# Changes to a minibinder against a thioredoxin family protein

The target was a thioredoxin family protein from a Thermoleophilia bacterium, possibly a single domain of it. Its binding site combined a hydrophobic patch, spread over strands and a helix, with a border rich in arginines.

Target sequence: MTSLAPTHTSAPTHTSTETRTATPLLLLFGSKTSGQARRLDGFVAHVVQRRHNHGTFRYRIVDIEDRPDLFDRFHVTDVPTLLVIDDGRVQGRLVGFHQPKAVEELLTPWLH

Starting binder, 88 residues: SYKQEAQEFKRIYEDLARDFKSIRENLDGDTQAKLADVLERTNVLLFNIEEFVEEDEAELSPATKELAQLLIKLSPELIAAIKAAMAQ

Modelled complex:
Amino acid sequence: MTSLAPTHTSAPTHTSTETRTATPLLLLFGSKTSGQARRLDGFVAHVVQRRHNHGTFRYRIVDIEDRPDLFDRFHVTDVPTLLVIDDGRVQGRLVGFHQPKAVEELLTPWLH
Amino acid sequence: SYKQEAQEFKRIYEDLARDFKSIRENLDGDTQAKLADVLERTNVLLFNIEEFVEEDEAELSPATKELAQLLIKLSPELIAAIKAAMAQ
């Protein structure tokens, strides 16, 4: 099952040392008909809100039926897929359905 | 206007992305990596413009300028090489 072996990105690198950076962006690539995408969305919301991080990220859901062009733009082939974007680059991704712990581990470098 | 500037970058980006897909196997690995990085940063910028314009207007203007400078700095030799490869 090669779909569960995404490009493993090492710990996020803040290559910029400037004091002002754009707010990091979470993109959840999903589908209205995917229960796994809906569940992953709930896990993201829980992790962010529970840890008092409601202002830490911008968060958007991209539906394959509405914006297939964005799937191509960001090289997303699996539903669901979660991207963390910071400093103008994709800093991490979580391909496929995962439990809340994996979501938390992905986001930990930005969480308080 | 910032919106007109963003739309012009969108057009330039779409042309470049189309050309990049057709010729990238012909570029050396270092040049391919640099172009891929520029395209990724452009993809993120375009998403921010499209989805957050009301929220990020001031911050998008500096990011748009930075991206334009990267494209300009990268572009004369790379665009010429891409166009030459496409003409062949």
């Amino acid at each position: 099952m090669t779909s569960l072996a995404p490009t493993h990105t090492s710990a996020p690198t803040h290559t910029s040392t400037e004091t002002r950076t754009a707010t990091p962006l979470l993109l959840l690539f999903g589908s209205k008909t995917s229960g796994q995408a809906r569940r992953l969305d709930g896990f993201v919301a829980h992790v962010v809100q529970r840890r008092h991080n409601h202002g830490t990220f911008r968060y958007r859901i991209v539906d394959i039926e509405d914006r297939p062009d964005l799937f191509d733009r960001f090289h997303v082939t699996d539903v669901p897929t979660l991207l963390v974007i910071d400093d103008g680059r994709v800093q991490g991704r979580l391909v496929g359905f995962h439990q809340p712990k994996a979501v938390e581990e992905l986001l930990t470098p930005w969480l308080h | 206007s910032y919106k007109q500037e963003a739309q012009e970058f969108k057009r330039i980006y779409e042309d470049l992305a189309r050309d990049f897909k057709s010729i990238r196997e012909n570029l050396d690995g270092d040049t391919q990596a640099k172009l891929a990085d520029v395209l990724e940063r452009t993809n993120v910028l375009l998403f921010n413009i499209e989805e957050f314009v009301e929220e990020d207007e001031a911050e998008l203007s500096p990011a748009t300028k930075e991206l334009a400078q990267l494209l300009i700095k990268l572009s004369p030799e790379l665009i010429a090489a891409i166009k030459a490869a496409m003409a062949q």

The binding effects, structures and contacts described here all came from computation, and none was measured.

The starting binder met the target through helix 2. Binder V44, F47 and F52 covered the patch, which included target L25, L27, L70, F74 and I85. Binder D37, E50, E51 and E55 formed salt bridges with target arginines. Each step began from the best design so far, and changes were carried forward only where stated.

## Step 1: Y2F

Binder Y2, in helix 1, had no lasting contact with the target. The Y2F variant, modelled in complex, was seemingly a stronger binder, and the change was kept.

F2 made no lasting contact either, but the binder shifted. Its E51 gained a salt bridge to target R58, while its F47, F52 and E55 lost contact with target F74, R58 and R60, respectively. These contacts did not clearly explain the gain.

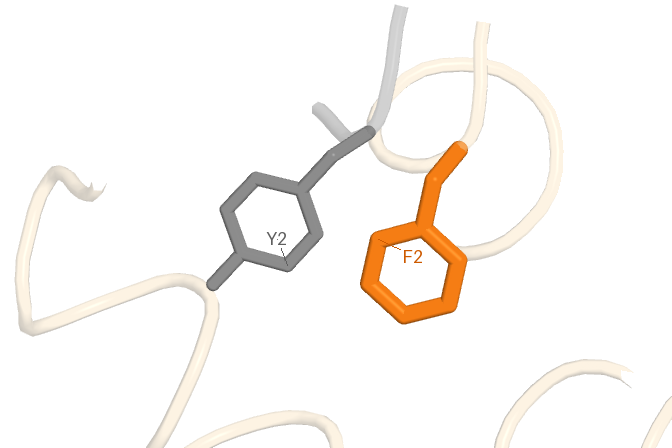
Y2F, with no target residue near enough to draw; close-ups show the old side chain in gray, the new one in orange and target residues in blue. In every panel, a dashed line is a polar contact in that particular model; the description keeps to bonds found in a majority of the models.

## Step 2: N48V, E50D and E57K

In helix 2, binder N48 hydrogen-bonded to target R58, binder E50 paired with target R67 and R73, and binder E57 had no regular partner. The binder bearing N48V, E50D and E57K was predicted to fall far short of the best design so far.

It could not be placed reliably on the target. Disrupted polar contacts and added positive charge may both have contributed, but the changes were not separated.

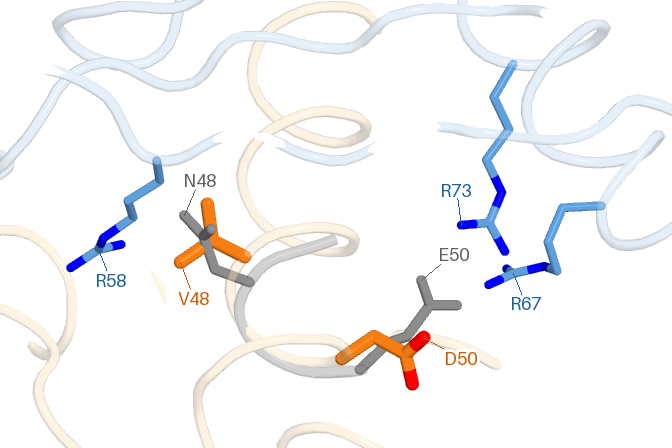
E50D and N48V with target R58, R67 and R73.

## Step 3: K21H, E40W and N48E

Binder K21, in helix 1, had no stable target contact. In helix 2, E40 lay against target R89 and V90 and hydrogen-bonded to the V90 backbone, while binder N48 bonded to target R58. For K21H, E40W and N48E together, the computed verdict was a severely impaired binder.

No dependable bound arrangement emerged. Tryptophan cannot accept hydrogen bonds as glutamate does, which offered one possible cause.

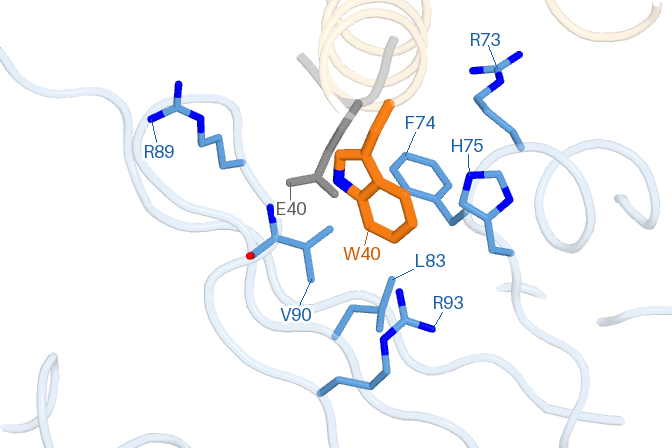
E40W among target residues including F74, R89 and V90.

## Step 4: E40V

Binder E40, with its hydrogen bond to the backbone of target V90, was now changed alone. Modelled with the target, the E40V variant appeared to be a much weaker binder.

Its position on the target was uncertain. Valine is short and nonpolar, so the reach and hydrogen bonding of glutamate probably helped anchor helix 2.

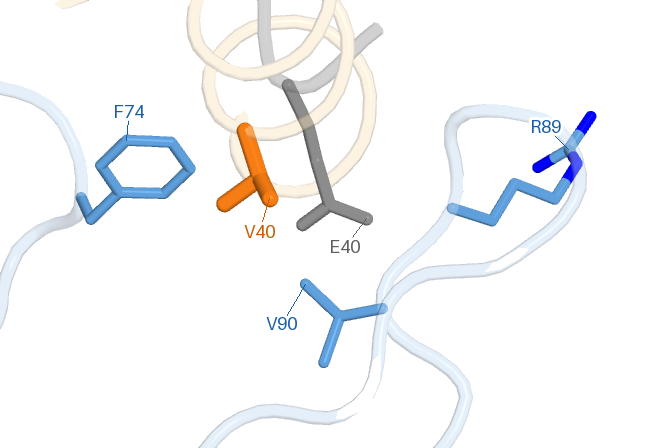
E40V with target F74, R89 and V90.

## Step 5: E50D

Binder E50 bridged target R67 and R73. The binder bearing E50D alone was predicted to underperform the best design so far.

D50 kept only the bridge to R67, and the binder moved, parting its L46 from target R73. With the same charge but one fewer methylene, aspartate was probably too short to serve both arginines.

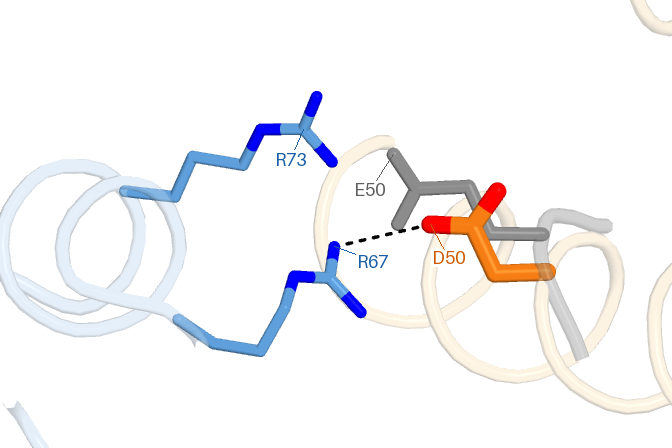
E50D with target R67 and R73.

## Step 6: E55I

Binder E55, late in helix 2, had no persistent target contact at this stage. The predicted verdict on E55I was a roughly equivalent binder, and the change was not kept.

I55 only grazed target R20, so apparently little was lost or gained.

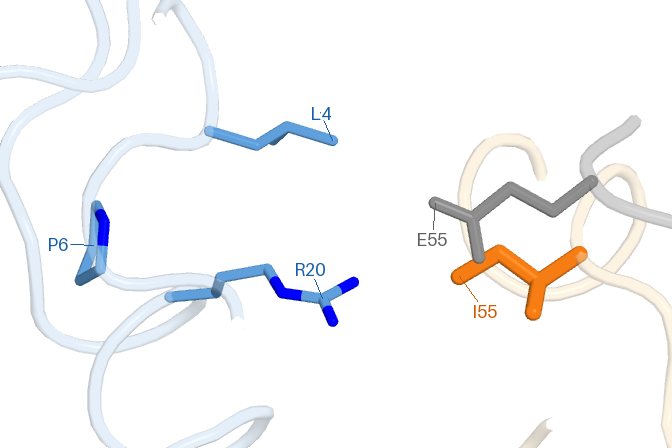
E55I with target L4, P6 and R20.

## Step 7: N48F

Binder N48, next to F47 in helix 2, hydrogen-bonded to target R58. In the modelled complex, the N48F variant was seemingly a much stronger binder, and it became the best design so far.

F48 settled against target R20, T21 and L25. The binder shifted and brought in helix 1, with E5 forming a salt bridge to target R20 and F9 resting on target R20 and T21. Binder N43 lost contact with target F74, and binder F47 with target R60. The ring probably extended the hydrophobic contact and favored an orientation that let two helices engage.

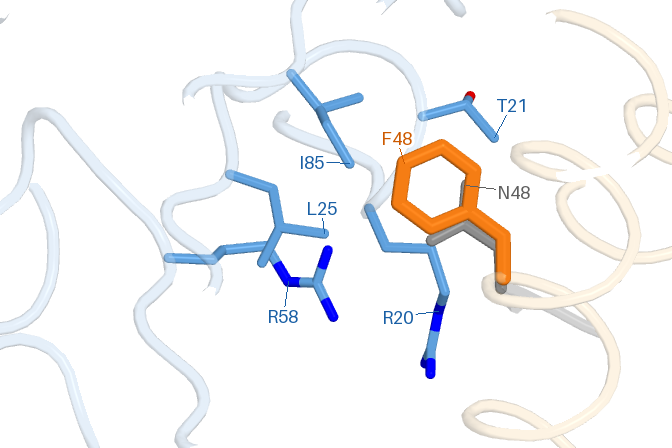
N48F with target R20, T21, L25, R58 and I85.

## Step 8: Q4E, F47Y and A63G

Binder F47 sat on target L25, L27 and L70, whereas binder Q4 (helix 1) and A63 (helix 3) had no regular partners. With Q4E, F47Y and A63G, the binder was predicted to underperform the best design so far by a wide margin.

Y47 retained the leucines and added target F74, while binder E4 and G63 stayed unengaged. The binder moved, taking its E5 and F9 off the target and putting its K10 near the like charge of target R73. That disturbance of helix 1 may have caused the loss.

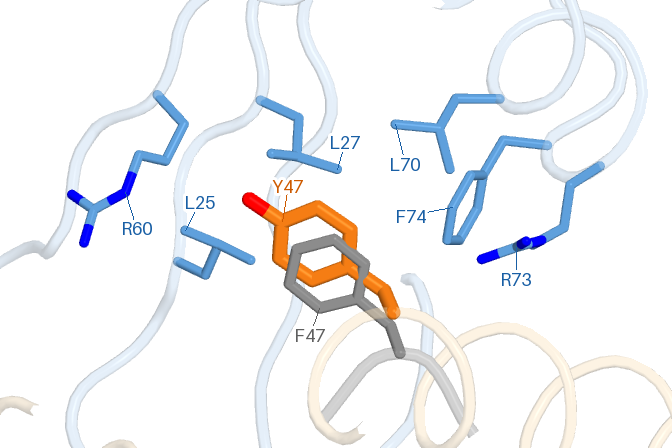
F47Y with target L25, L27, R60, L70, R73 and F74.

## Step 9: F47Y

This change alone added a hydroxyl to binder F47, the ring lying on the target leucines. The computed verdict was a greatly impaired binder.

Y47 touched the same leucines, but another shift detached binder E5 and F9 and brought binder K10 near target R67. F47Y was therefore sufficient for a large predicted loss in this background, apparently by altering how the binder sat.

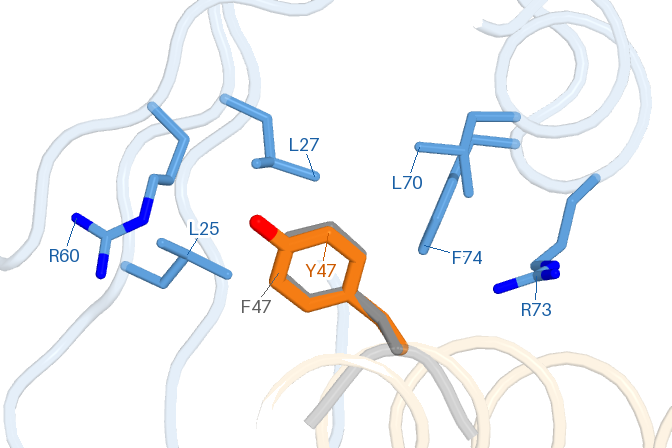
F47Y among target residues including L25, L27 and L70.

## Step 10: F9S

Binder F9, in helix 1, rested on target R20 and T21. The F9S variant, modelled in complex, looked like a far weaker binder.

No reliable binding geometry was found. Serine offers little of the ring's nonpolar surface, so it probably undermined the helix 1 contact, and perhaps the binder's own packing.

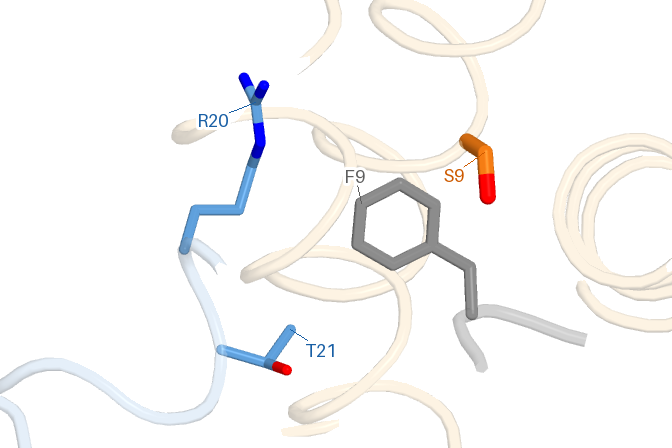
F9S with target R20 and T21.

## Step 11: E8L, F48E and D56Q

Binder E8, in helix 1, hydrogen-bonded to target T21. In helix 2, F48 lay against target R20, T21 and L25, and D56 paired with target R20. The binder bearing E8L, F48E and D56Q was predicted to trail the best design so far badly.

L8 touched target T19, and E48 touched target T21 and bridged to target R58. Binder Q56 had no stable partner, and binder E51 lost its bridges to target R20 and R58. The new salt bridge seemingly could not repay the combined loss of aromatic packing and other charge pairs.

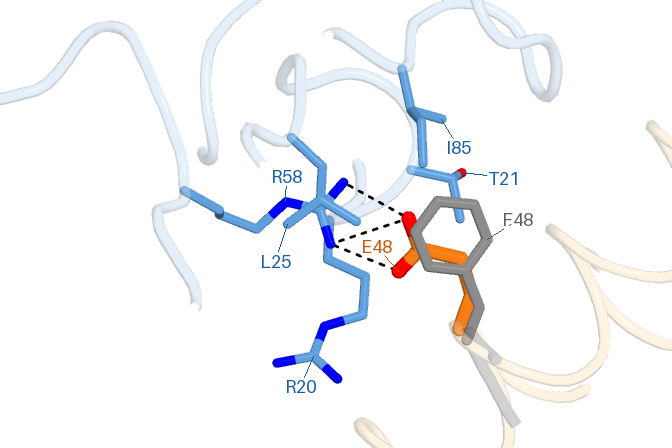
F48E with target R20, T21, L25, R58 and I85.

## Step 12: E5D, E51R and E55R

Binder E5 touched target T19 and held target R20 through a salt bridge and a backbone hydrogen bond. In helix 2, E51 paired with target R20, R58 and R60, and E55 by now paired with target R60. For E5D, E51R and E55R, the predicted verdict was a severely impaired binder.

None of the new residues kept a lasting contact. As the binder shifted, its F9 left the target and its F48 left target R20, although its N43 gained contacts with target R73 and F74. Repulsion between arginines was a likely cause, but shortening E5 may also have mattered.

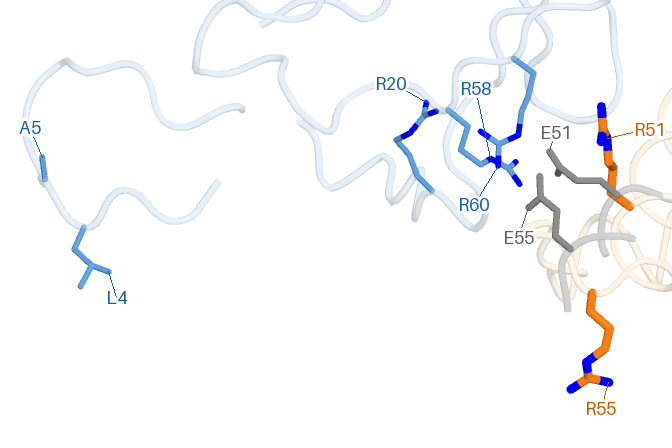
E51R and E55R with target L4, A5, R20, R58 and R60.

## Step 13: F47Y, L74E and P76R

Binder F47 covered target L25, L27 and L70, while binder L74 and P76, in helix 3, had no persistent target contact. Modelled with the target, the variant with F47Y, L74E and P76R was seemingly a stronger binder, and all three changes were carried forward.

Y47 covered the same leucines, and this time helix 1 stayed engaged. Binder E74 and R76 found no regular partners, so the contacts did not explain the gain. Replacing a helical proline might have steadied the fold, but neither helix 3 change was tested alone.

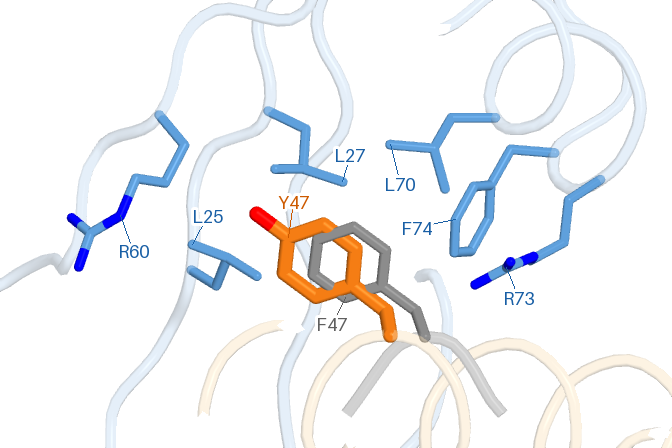
F47Y beside target L25, L27, L70 and their neighbors.

## Step 14: N43E

Binder N43, in helix 2, leaned on target R73. The binder bearing N43E was predicted to perform much like the best design so far, and it was set aside.

E43 also leaned on R73 without forming a salt bridge, which may be why the extra charge brought no clear benefit.

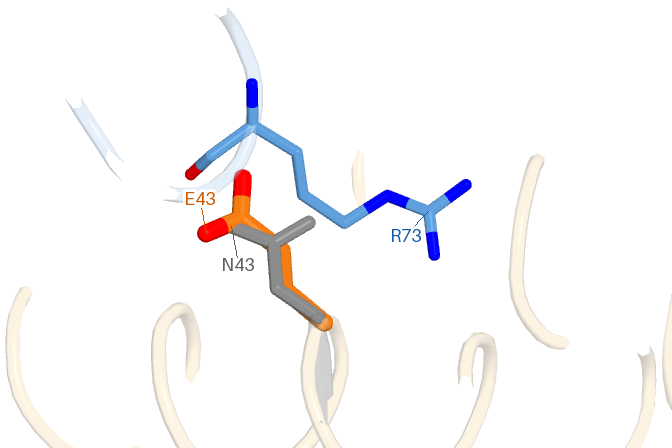
N43E with target R73.

## Step 15: E40L, R41K and D56F

Along helix 2, binder E40 bonded to the backbone of target V90, binder R41 lay against target R89 despite their like charges, and binder D56 paired with target R20. The computed verdict on E40L, R41K and D56F was a greatly impaired binder.

L40 touched target F74 and V90 without the hydrogen bond, K41 remained near target R89, and F56 only brushed target R20. Binder E55 gained a bridge to that arginine. The result fitted a need for polar contacts at binder positions 40 and 56, though no single change could be blamed.

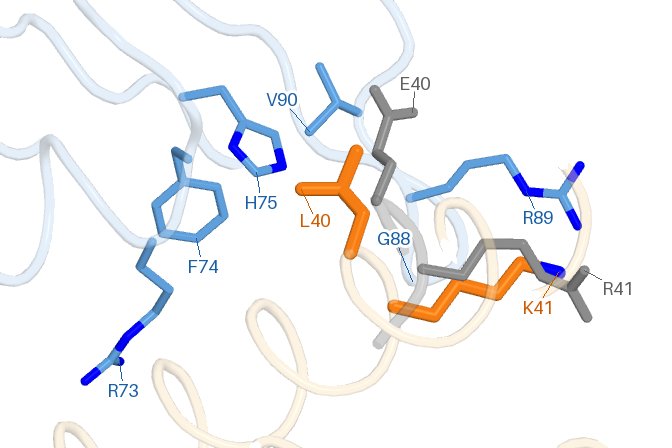
E40L and R41K among target residues including F74, R89 and V90.

## Step 16: E5N, Y47K and F52I

Binder E5 and F52 both lay against target R20, with E5 also forming a salt bridge, and binder Y47 covered the target leucines. The variant with E5N, Y47K and F52I was modelled as a far weaker binder.

It had no trustworthy placement on the target. Putting a charged lysine on the hydrophobic patch was plausibly costly, as was disturbing the contacts around target R20.

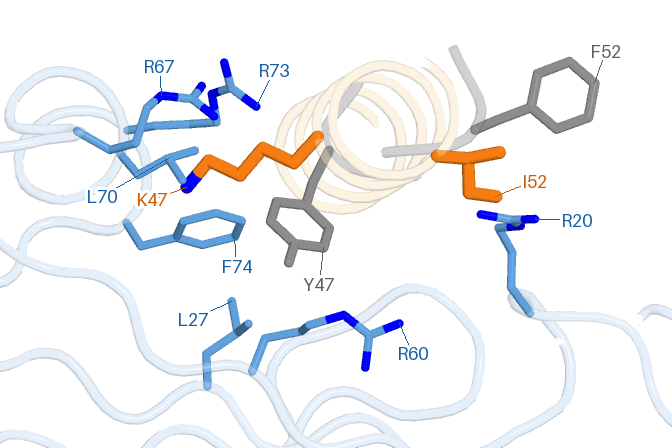
Y47K and F52I among target residues including R20, L27 and L70.

## Step 17: Y47F

Binder Y47, on target L25, L27 and L70, was returned to phenylalanine. The binder bearing Y47F was predicted to perform about as well as the best design so far, so tyrosine stayed.

F47 touched the same leucines, while binder F48 lost contact with target L25. Taken with step 9, this suggested that the hydroxyl's effect depended on the rest of the binder, and that the gain in step 13 owed more to the helix 3 pair.

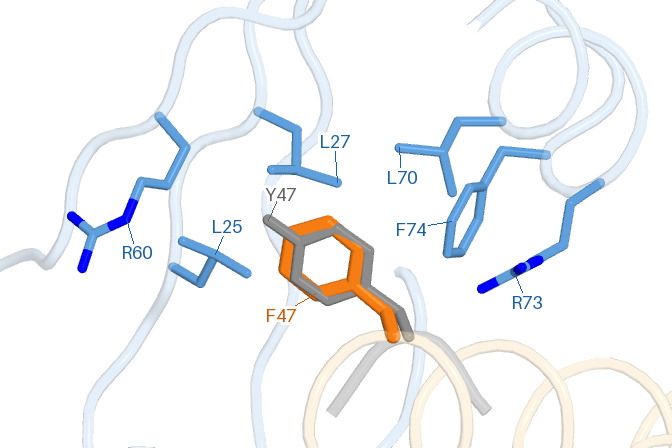
Y47F with target L25, L27, R60, L70, R73 and F74.

## Step 18: E50K

Binder E50 formed salt bridges with target R67 and R73, and E50K reversed its charge. The predicted verdict was a severely impaired binder.

K50 sat near both arginines, and binder I12 lost contact with target T21. Attraction had probably become repulsion. Together with E50D, this suggested that both charge and length mattered here.

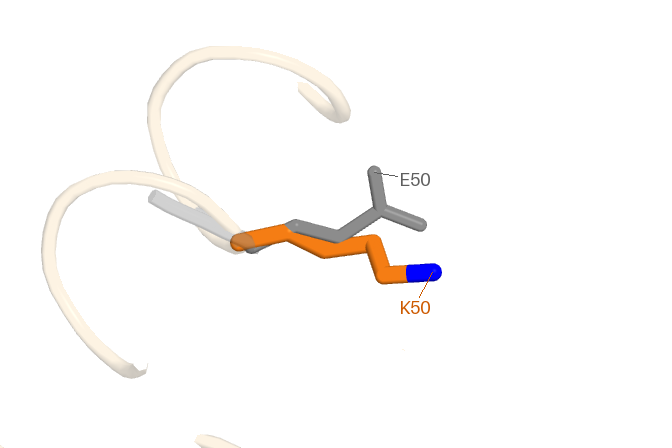
E50K, with the earlier binder laid onto the new pose and no target residue near enough to draw.

## The resulting design and what the target favored

The best design overall came from step 13 and carried Y2F, F47Y, N48F, L74E and P76R. It was predicted to be a far better binder than the start, with a confidently modelled interface.

Final binder: SFKQEAQEFKRIYEDLARDFKSIRENLDGDTQAKLADVLERTNVLLYFIEEFVEEDEAELSPATKELAQLLIKESRELIAAIKAAMAQ

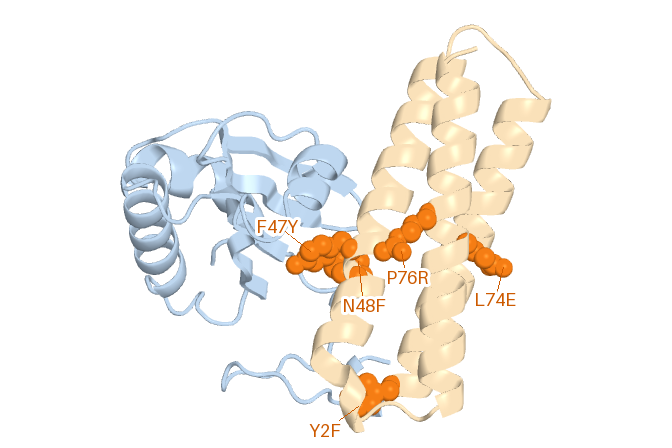
The whole final complex, with the target in pale blue, the binder in pale orange and side chains that differ from the start as orange spheres.

The predictions favored a nonpolar center, with aromatic rings at binder positions 47 and 48 over the target's leucine patch and F9 against target R20 and T21. Phenylalanine suited position 47 in both backgrounds, whereas tyrosine was tolerated only alongside the helix 3 changes. Binder V44 and F52 added packing, though neither was changed alone.

Around that center, the predictions favored acidic side chains. The clearest cases were glutamate at binder position 40, reaching the backbone of target V90, and at position 50, spanning target R67 and R73. Binder E5, E51, E55 and D56 paired with the cluster of target R20, R58 and R60, with support mainly from combined changes. Binder D37 paired with target R89 but was never varied.

The predictions argued against positive charges in place of these acids, shorter side chains at positions 40 and 50, and small polar or charged replacements for the interface rings. They favored designs that kept helices 1 and 2 on the target together.